The target was the BRCT domain of DNA ligase from Chlorobium chlorochromatii.

Target sequence: QVNRNFEGMSLLFTGTLERYTRQQAAELVVERGGRVVESISKKTSLLVAGRDGGSKLDKAHKLGVRVISEDEFMGMM

Starting minibinder: SNAAELEEMLRVYRQAERAVLGSGNVTEDDLDALEAIKTDIEIGDYRDAVKLAQRIARRHSGEPAERLRELIALAARRVAQQ

Backbone model:
């Protein structure tokens, strides 16, 4: 049985992940009670930043959205 | 003033939001996009607001699409002024 560690959370993936495809990462989030969004807003819970995440990183910082690495994402699962 | 411009943008946004929500054809992506559009308007990122509004307008017709196109036109004019 999979935990619900992302319950009530919305996550955005940006850039290129090293261990997961975008689809694999999205499935892991949904399995753990979260949602994956395609556009950042002030209500976004986490931005998971891979390589070359660019302008979404800047917007996340402007909005105060928590930015985590792929390794941190793996640790929260 | 910038406050008056923001209020005009938010008024047009709310008209579009209401039309989309009332359409009977609303997805989770539409809801997420509407929230992101509102965020973009509030921080003055009109280029991204245009892109998001165009994306959801393609899924709609009638009044929702018309209201979204009005929002797009206003936001695009603000981009051109930058």
């Amino acid at each position: 049985q999979v935990n619900r560690n992302f319950e009530g959370m919305s996550l955005l993936f940006t850039g290129t992940l090293e261990r997961y495809t975008r689809q694999q990462a999205a499935e892991l989030v949904v399995e753990r009670g979260g949602r994956v969004v395609e556009s950042i807003s002030k209500k976004t819970s986490l931005l998971v930043a891979g390589r070359d995440g660019g302008s979404k990183l800047d917007k996340a910082h402007k909005l105060g959205v928590r930015v985590i690495s792929e390794d941190e994402f793996m640790g929260m699962m | 003033s910038n406050a008056a411009e923001l209020e005009e943008m938010l008024r047009v946004y709310r008209q579009a939001e209401r039309a989309v929500l009332g359409s009977g054809n609303v997805t989770e992506d539409d809801l997420d996009a509407l929230e992101a559009i509102k965020t973009d308007i509030e921080i003055g990122d009109y280029r991204d607001a245009v892109k998001l509004a165009q994306r959801i307008a393609r899924r709609h017709s009638g009044e929702p699409a018309e209201r979204l196109r009005e929002l797009i036109a206003l936001a695009a004019r603000r981009v051109a002024q930058q």

All structures and effects on binding described here were predicted by a model, and none was measured in an experiment.

## Step 1: E28M+E42W+D48A+L52F

In the starting binder, E28 grazed target R35, E42 and D48 formed salt bridges with target K42 and K59, and L52 rested against target S39. Predicted affinity fell sharply, and the edits were dropped. No reliable binding arrangement emerged, perhaps because two acids facing lysines were removed at once.

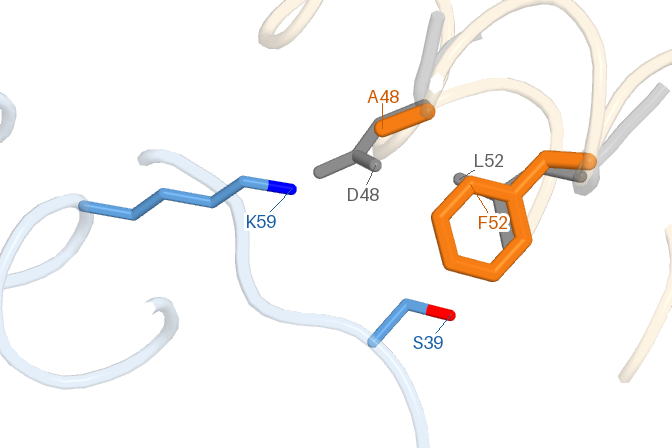
Binder edits L52F and D48A near target S39 and K59, with old side chains gray, new ones orange and target residues blue. Dashes in these pictures mark polar contacts in a single prediction; only those that persist from model to model count as bonds in the text.

## Step 2: E28Q

Binder E28, on helix 2, made only marginal contact with target R35. The edit was predicted to stabilize the complex, and this variant became the best design so far. Q28 packed against R35. The glutamate had formed no salt bridge, so its charge was probably cheap to give up for closer contact.

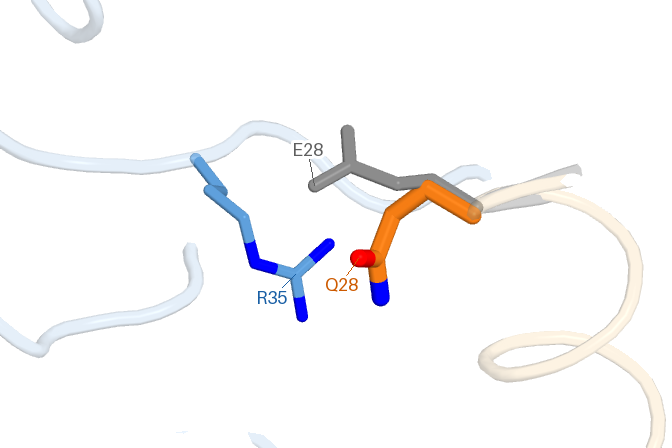
E28Q beside target R35.

## Step 3: D32N+A36G+E42R+D48S

Binder D32 paired with target R35 and touched V37, A36 lay against target S39, and E42 and D48 bridged to target lysines. By the model, this variant was far less likely to bind, and it was discarded. Its placement was uncertain. Losing the acids, putting arginine opposite target K42 and loosening helix 2 with glycine could each have contributed.

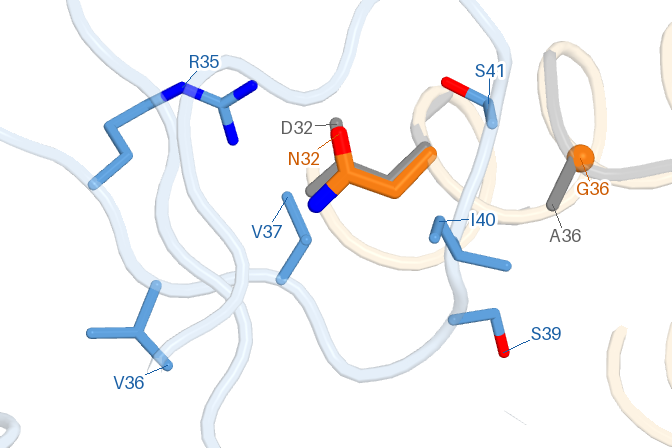
D32N and A36G, overlaid on the earlier pose, near target R35, V37 and S39.

## Step 4: T39S+L52P+R55L

Binder T39 packed against target S41 and L63 and hydrogen-bonded to the K42 backbone. On helix 3, L52 touched target S39, while R55 brushed target E38 and S39. The combination was predicted to be advantageous and was carried forward. Serine and proline kept their predecessors' contacts, L55 grazed only E38, and binder D45 gained packing against target K59. These small differences did not clearly explain the gain.

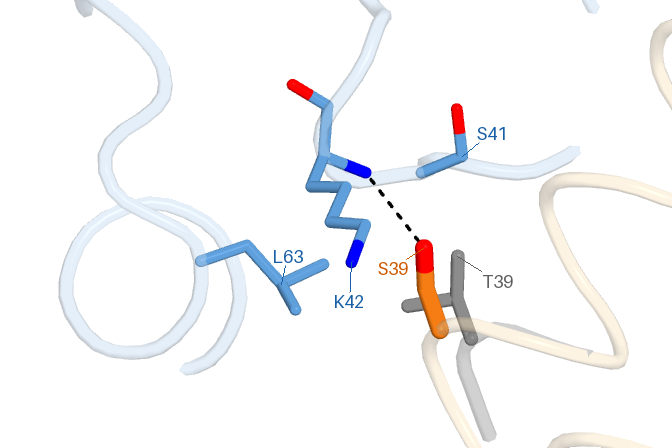
T39S with target S41, K42 and L63.

## Step 5: E35L+D40N+D48E

Binder E35 lay against target K43, while D40 and D48 both formed salt bridges with target K59. Predicted affinity fell relative to the best design so far, which was retained. L35 still touched K43, N40 hydrogen-bonded to the target's I40 backbone, and E48 moved its bridge to target K56. The binder also lost E42's bridge and I43's contact with K59. Weaker charge pairing around K59 may have been part of the cost.

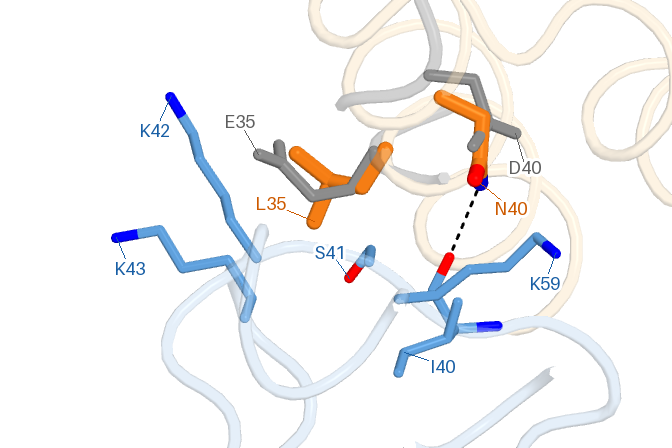
E35L and D40N near target I40, K43 and K59.

## Step 6: S39Y+D45Q+D48W

Binder S39 sat against target S41, L63 and the K42 backbone, while D45 and D48 paired with target K59. The edits were predicted to destabilize the complex greatly and were not kept. The model could not place the binder with confidence. Tyrosine may have crowded a site suited to serine or threonine, and K59 lost two acidic partners.

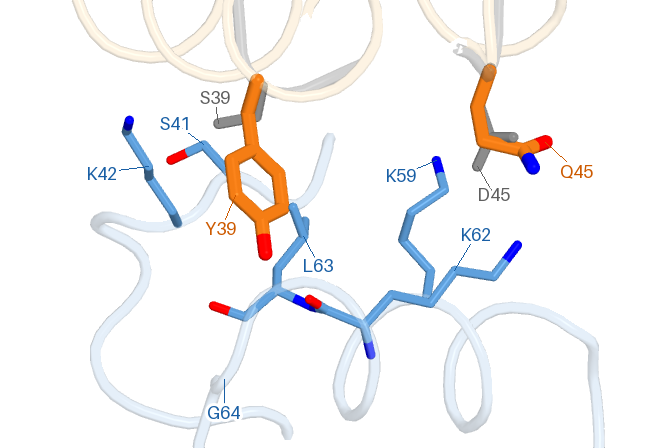
S39Y and D45Q, overlaid on the earlier pose, near target S41, K42, K59 and L63.

## Step 7: D45E

Binder D45, in the loop between helices 2 and 3, packed against target K59 and formed a salt bridge with it. The edit was predicted to be tolerated, with no clear gain, so aspartate stayed. The longer E45 reached target K62 instead, apparently trading one lysine for a comparable partner.

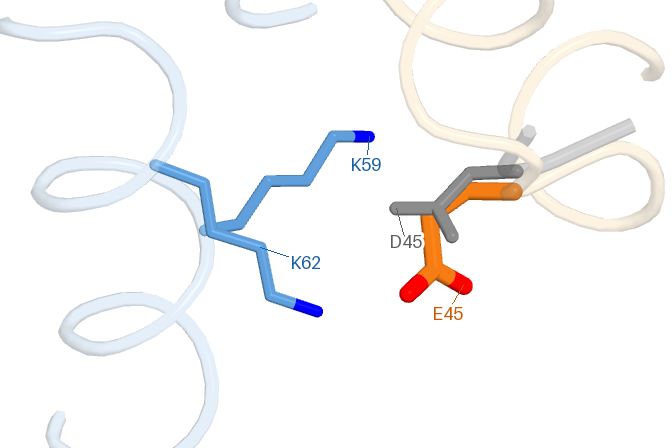
D45E with target K59 and K62.

## Step 8: Q28N+A36Y+E42R+K51G

Binder Q28 and A36 contacted target R35 and S39 respectively, E42 paired with target K42, and K51 skimmed target E38. Predicted affinity dropped steeply, and the variant was set aside. It had no dependable docked structure. Plausible causes included tyrosine's bulk in alanine's place and repulsion between the new arginine and target K42.

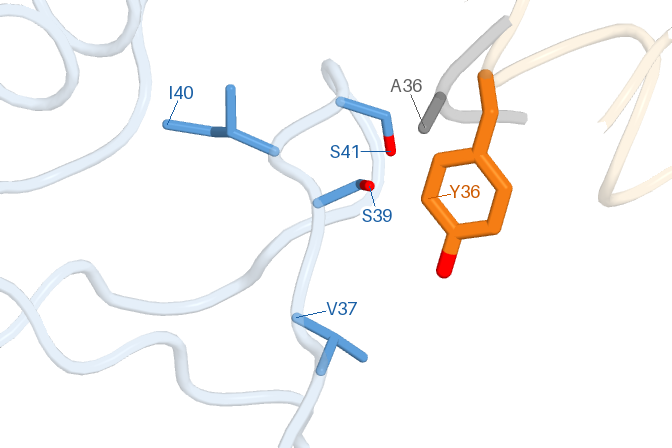
A36Y near target V37, S39, I40 and S41.

## Step 9: E35L

Binder E35 packed against target K43. On its own, this edit was predicted to be damaging, and glutamate was retained. Leucine still touched K43, but binder P52 lost contact with target S39. An acid probably suited the lysine's surroundings better than a hydrophobic group, even without a salt bridge. This edit may also have contributed to the decline in step 5.

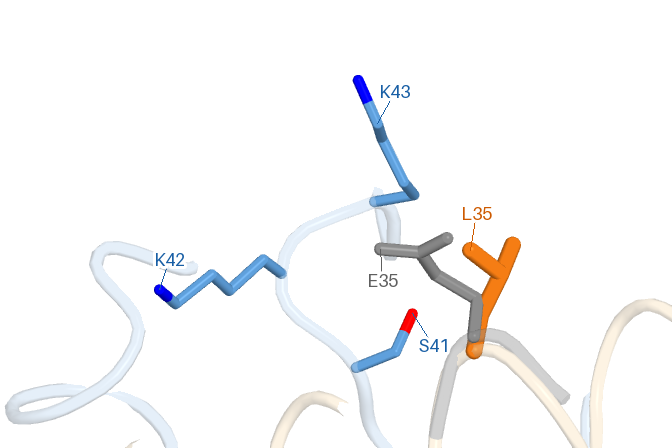
E35L with target S41, K42 and K43.

## Step 10: Q28K+D32S+E35S

Along helix 2, binder Q28 and D32 met target R35, D32 also touched target V37, and E35 met target K43. The model made binding much less likely, so the best design so far stood. No convincing complex was found. Removing two acids and adding a lysine presumably mismatched this basic stretch of the target.

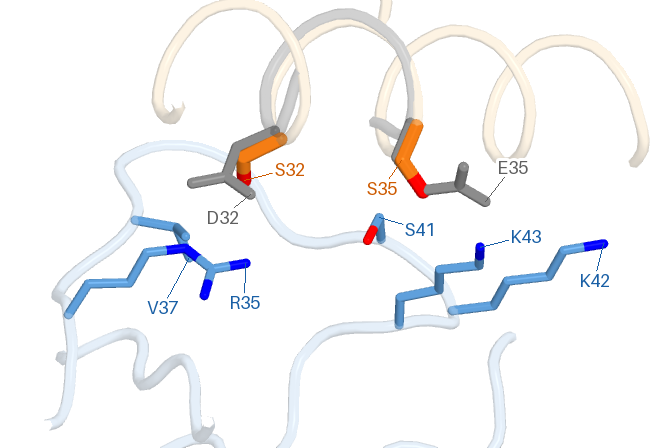
D32S and E35S, overlaid on the earlier pose, near target R35, V37 and K43.

## Step 11: P52L

Binder P52, introduced in step 4, rested against target S39. Restoring leucine left predicted affinity about the same, and proline stayed. L52 made the same contact, although binder D32 no longer packed against target V37. Either nonpolar side chain seemed adequate, suggesting that proline was not the main source of the earlier gain.

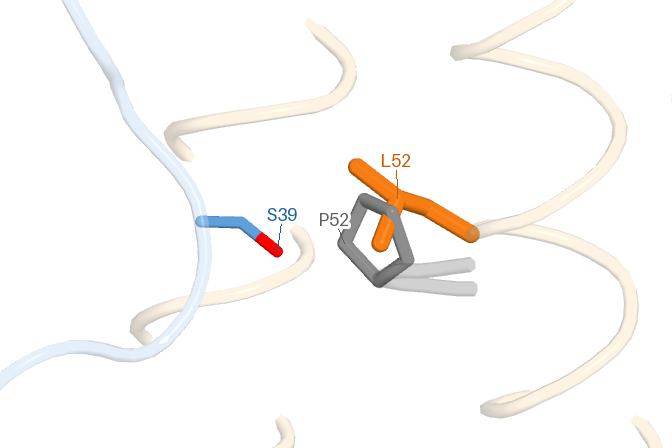
P52L beside target S39.

## Step 12: D40E+D45R+D48E

All three binder aspartates formed salt bridges with target K59. Replacing them was predicted to be highly damaging, and the edits were abandoned. The binding geometry became uncertain. Arginine may have been repelled by target K59 and K62, and the longer glutamates may have fitted poorly despite keeping their charge.

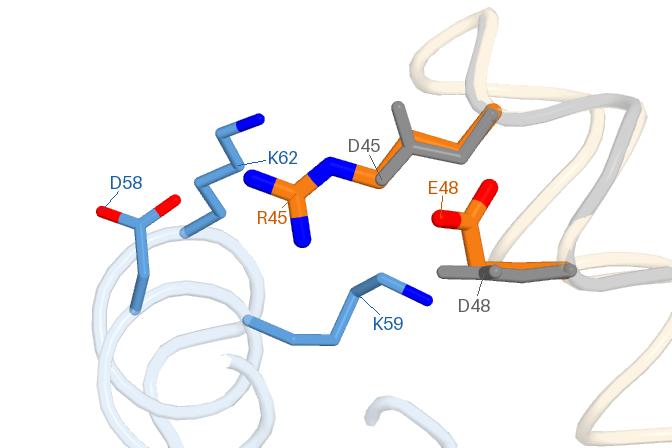
D45R and D48E, overlaid on the earlier pose, near target D58, K59 and K62.

## Step 13: E35Q+E42N+K51I+L55K

Binder E35 and E42 engaged target K43 and K42, whereas K51 and L55 only brushed target E38. Predicted affinity fell a long way, and none of the edits was kept. With no trustworthy pose to inspect, the loss of both acids facing the target's lysine pair was only a likely explanation.

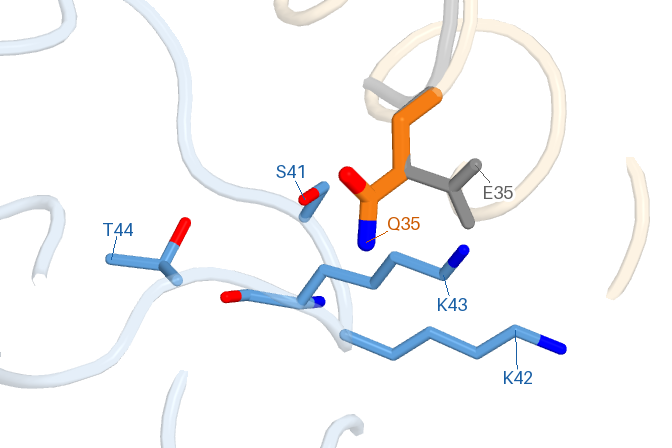
E35Q, overlaid on the earlier pose, near target S41, K42 and K43.

## Step 14: E35P+A36E+S39D

Binder E35, A36 and S39 lined the target's loop from S39 to K43. The set was predicted to destabilize the complex severely and was rejected. The model settled on no clear arrangement. Proline could have distorted helix 2, and the new acids may have been too enclosed to stay hydrated.

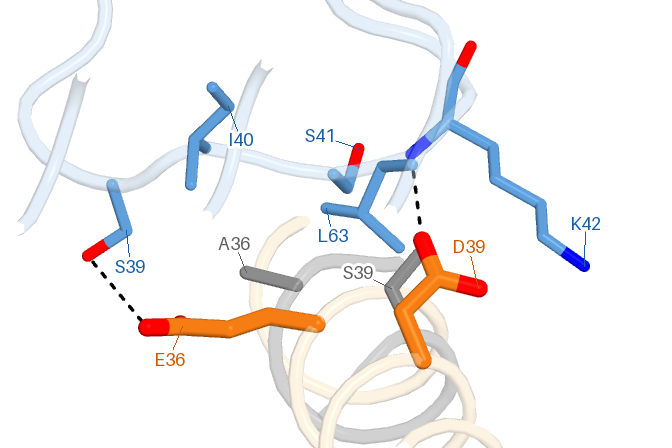
S39D and A36E near target S39, S41, K42 and L63.

## Step 15: D48P

Binder D48, on helix 3, packed against target K59 and paired with its charge. By the model, the variant was less likely to bind, so aspartate remained. Proline hardly reached K59, and binder I43, D45 and P52 lost packing against target K62, K59 and S39 respectively. Both the missing charge and a backbone disturbance may have mattered.

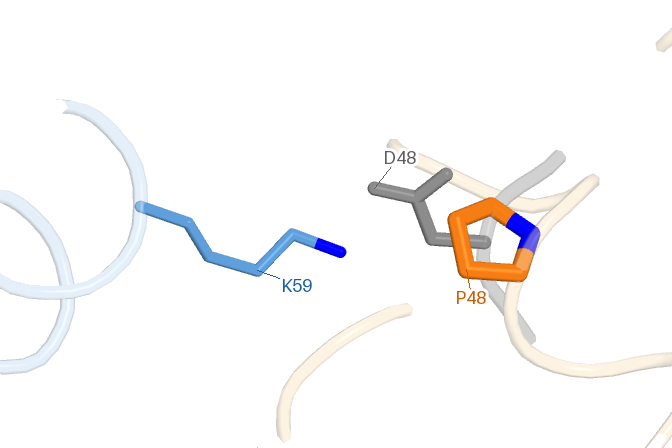
D48P beside target K59.

## Step 16: E35M+E42Q+D45Q

Binder E35 touched target K43, while E42 and D45 bridged to target K42 and K59. A large fall in predicted affinity left the best design so far unchanged. M35 packed against target S41 and K43, Q42 hydrogen-bonded to K42, and Q45 grazed K59 and K62. Neutral contacts apparently could not replace the acids' attraction to these lysines.

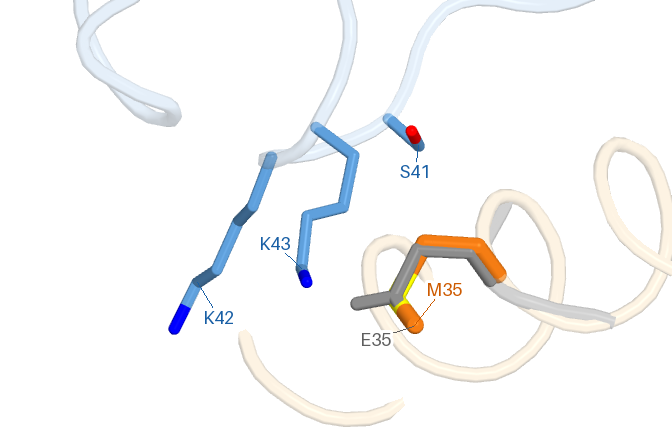
E35M with target S41, K42 and K43.

## Step 17: N25D+D29R+D40H+L55R

Binder N25 and D29 had no consistent target contacts, D40 paired with target K59, and L55 skimmed target E38. Predicted affinity rose, and the edits were adopted. R29 and the restored R55 both formed salt bridges with E38, and R55 also hydrogen-bonded to target S39. H40 packed against target I40 and K59 and hydrogen-bonded to K59, while D25 stayed out of steady contact. Binder S39 exchanged packing against target L63 for K42. Engaging E38 plausibly helped, though no edit was tested alone.

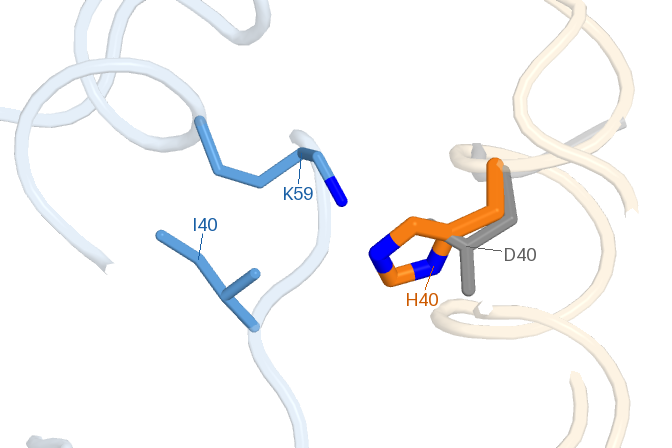
D40H with target I40 and K59.

## The final design and the target's preferences

Step 17 gave the best design overall. It carried N25D+E28Q+D29R+T39S+D40H+L52P, had a confidently modelled interface and was predicted to bind far better than the starting binder.

Final sequence: SNAAELEEMLRVYRQAERAVLGSGDVTQRDLDALEAIKSHIEIGDYRDAVKPAQRIARRHSGEPAERLRELIALAARRVAQQ

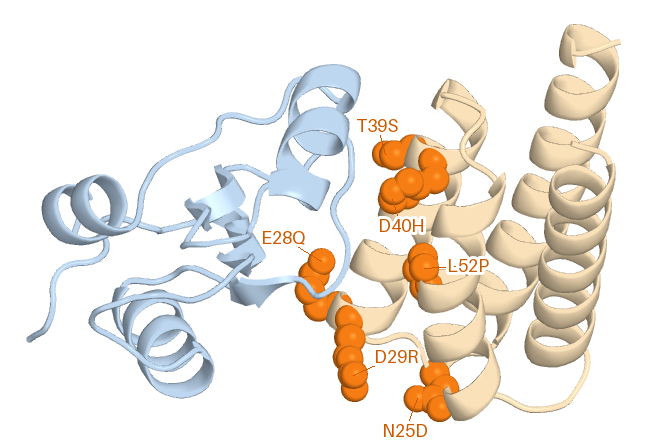
The final complex, with the target pale blue, the binder pale orange and side chains that differ from the start as orange spheres.

The predictions favored acids facing the target's basic residues: binder D32 at R35, E35 at K43, E42 at K42, and D45 and D48 at K59. Single edits supported this at positions 35 and 48, and position 45 accepted either acid. Not every acid was needed, since glutamine was preferred at 28 and the best design had histidine at 40. The target's acidic E38 was met by binder arginines at 29 and 55.

Between these charges, the favored designs kept small residues at binder positions 36 and 39 against the target's loop, proline or leucine at 52, and the never-edited I43 against target K59, K62 and L63. The predictions argued against proline at 48 and leucine at 35. With evidence only from combined edits, they also disfavored bulky or acidic residues at 36 and 39, arginine at 42 or 45, and removing several lysine-facing acids together.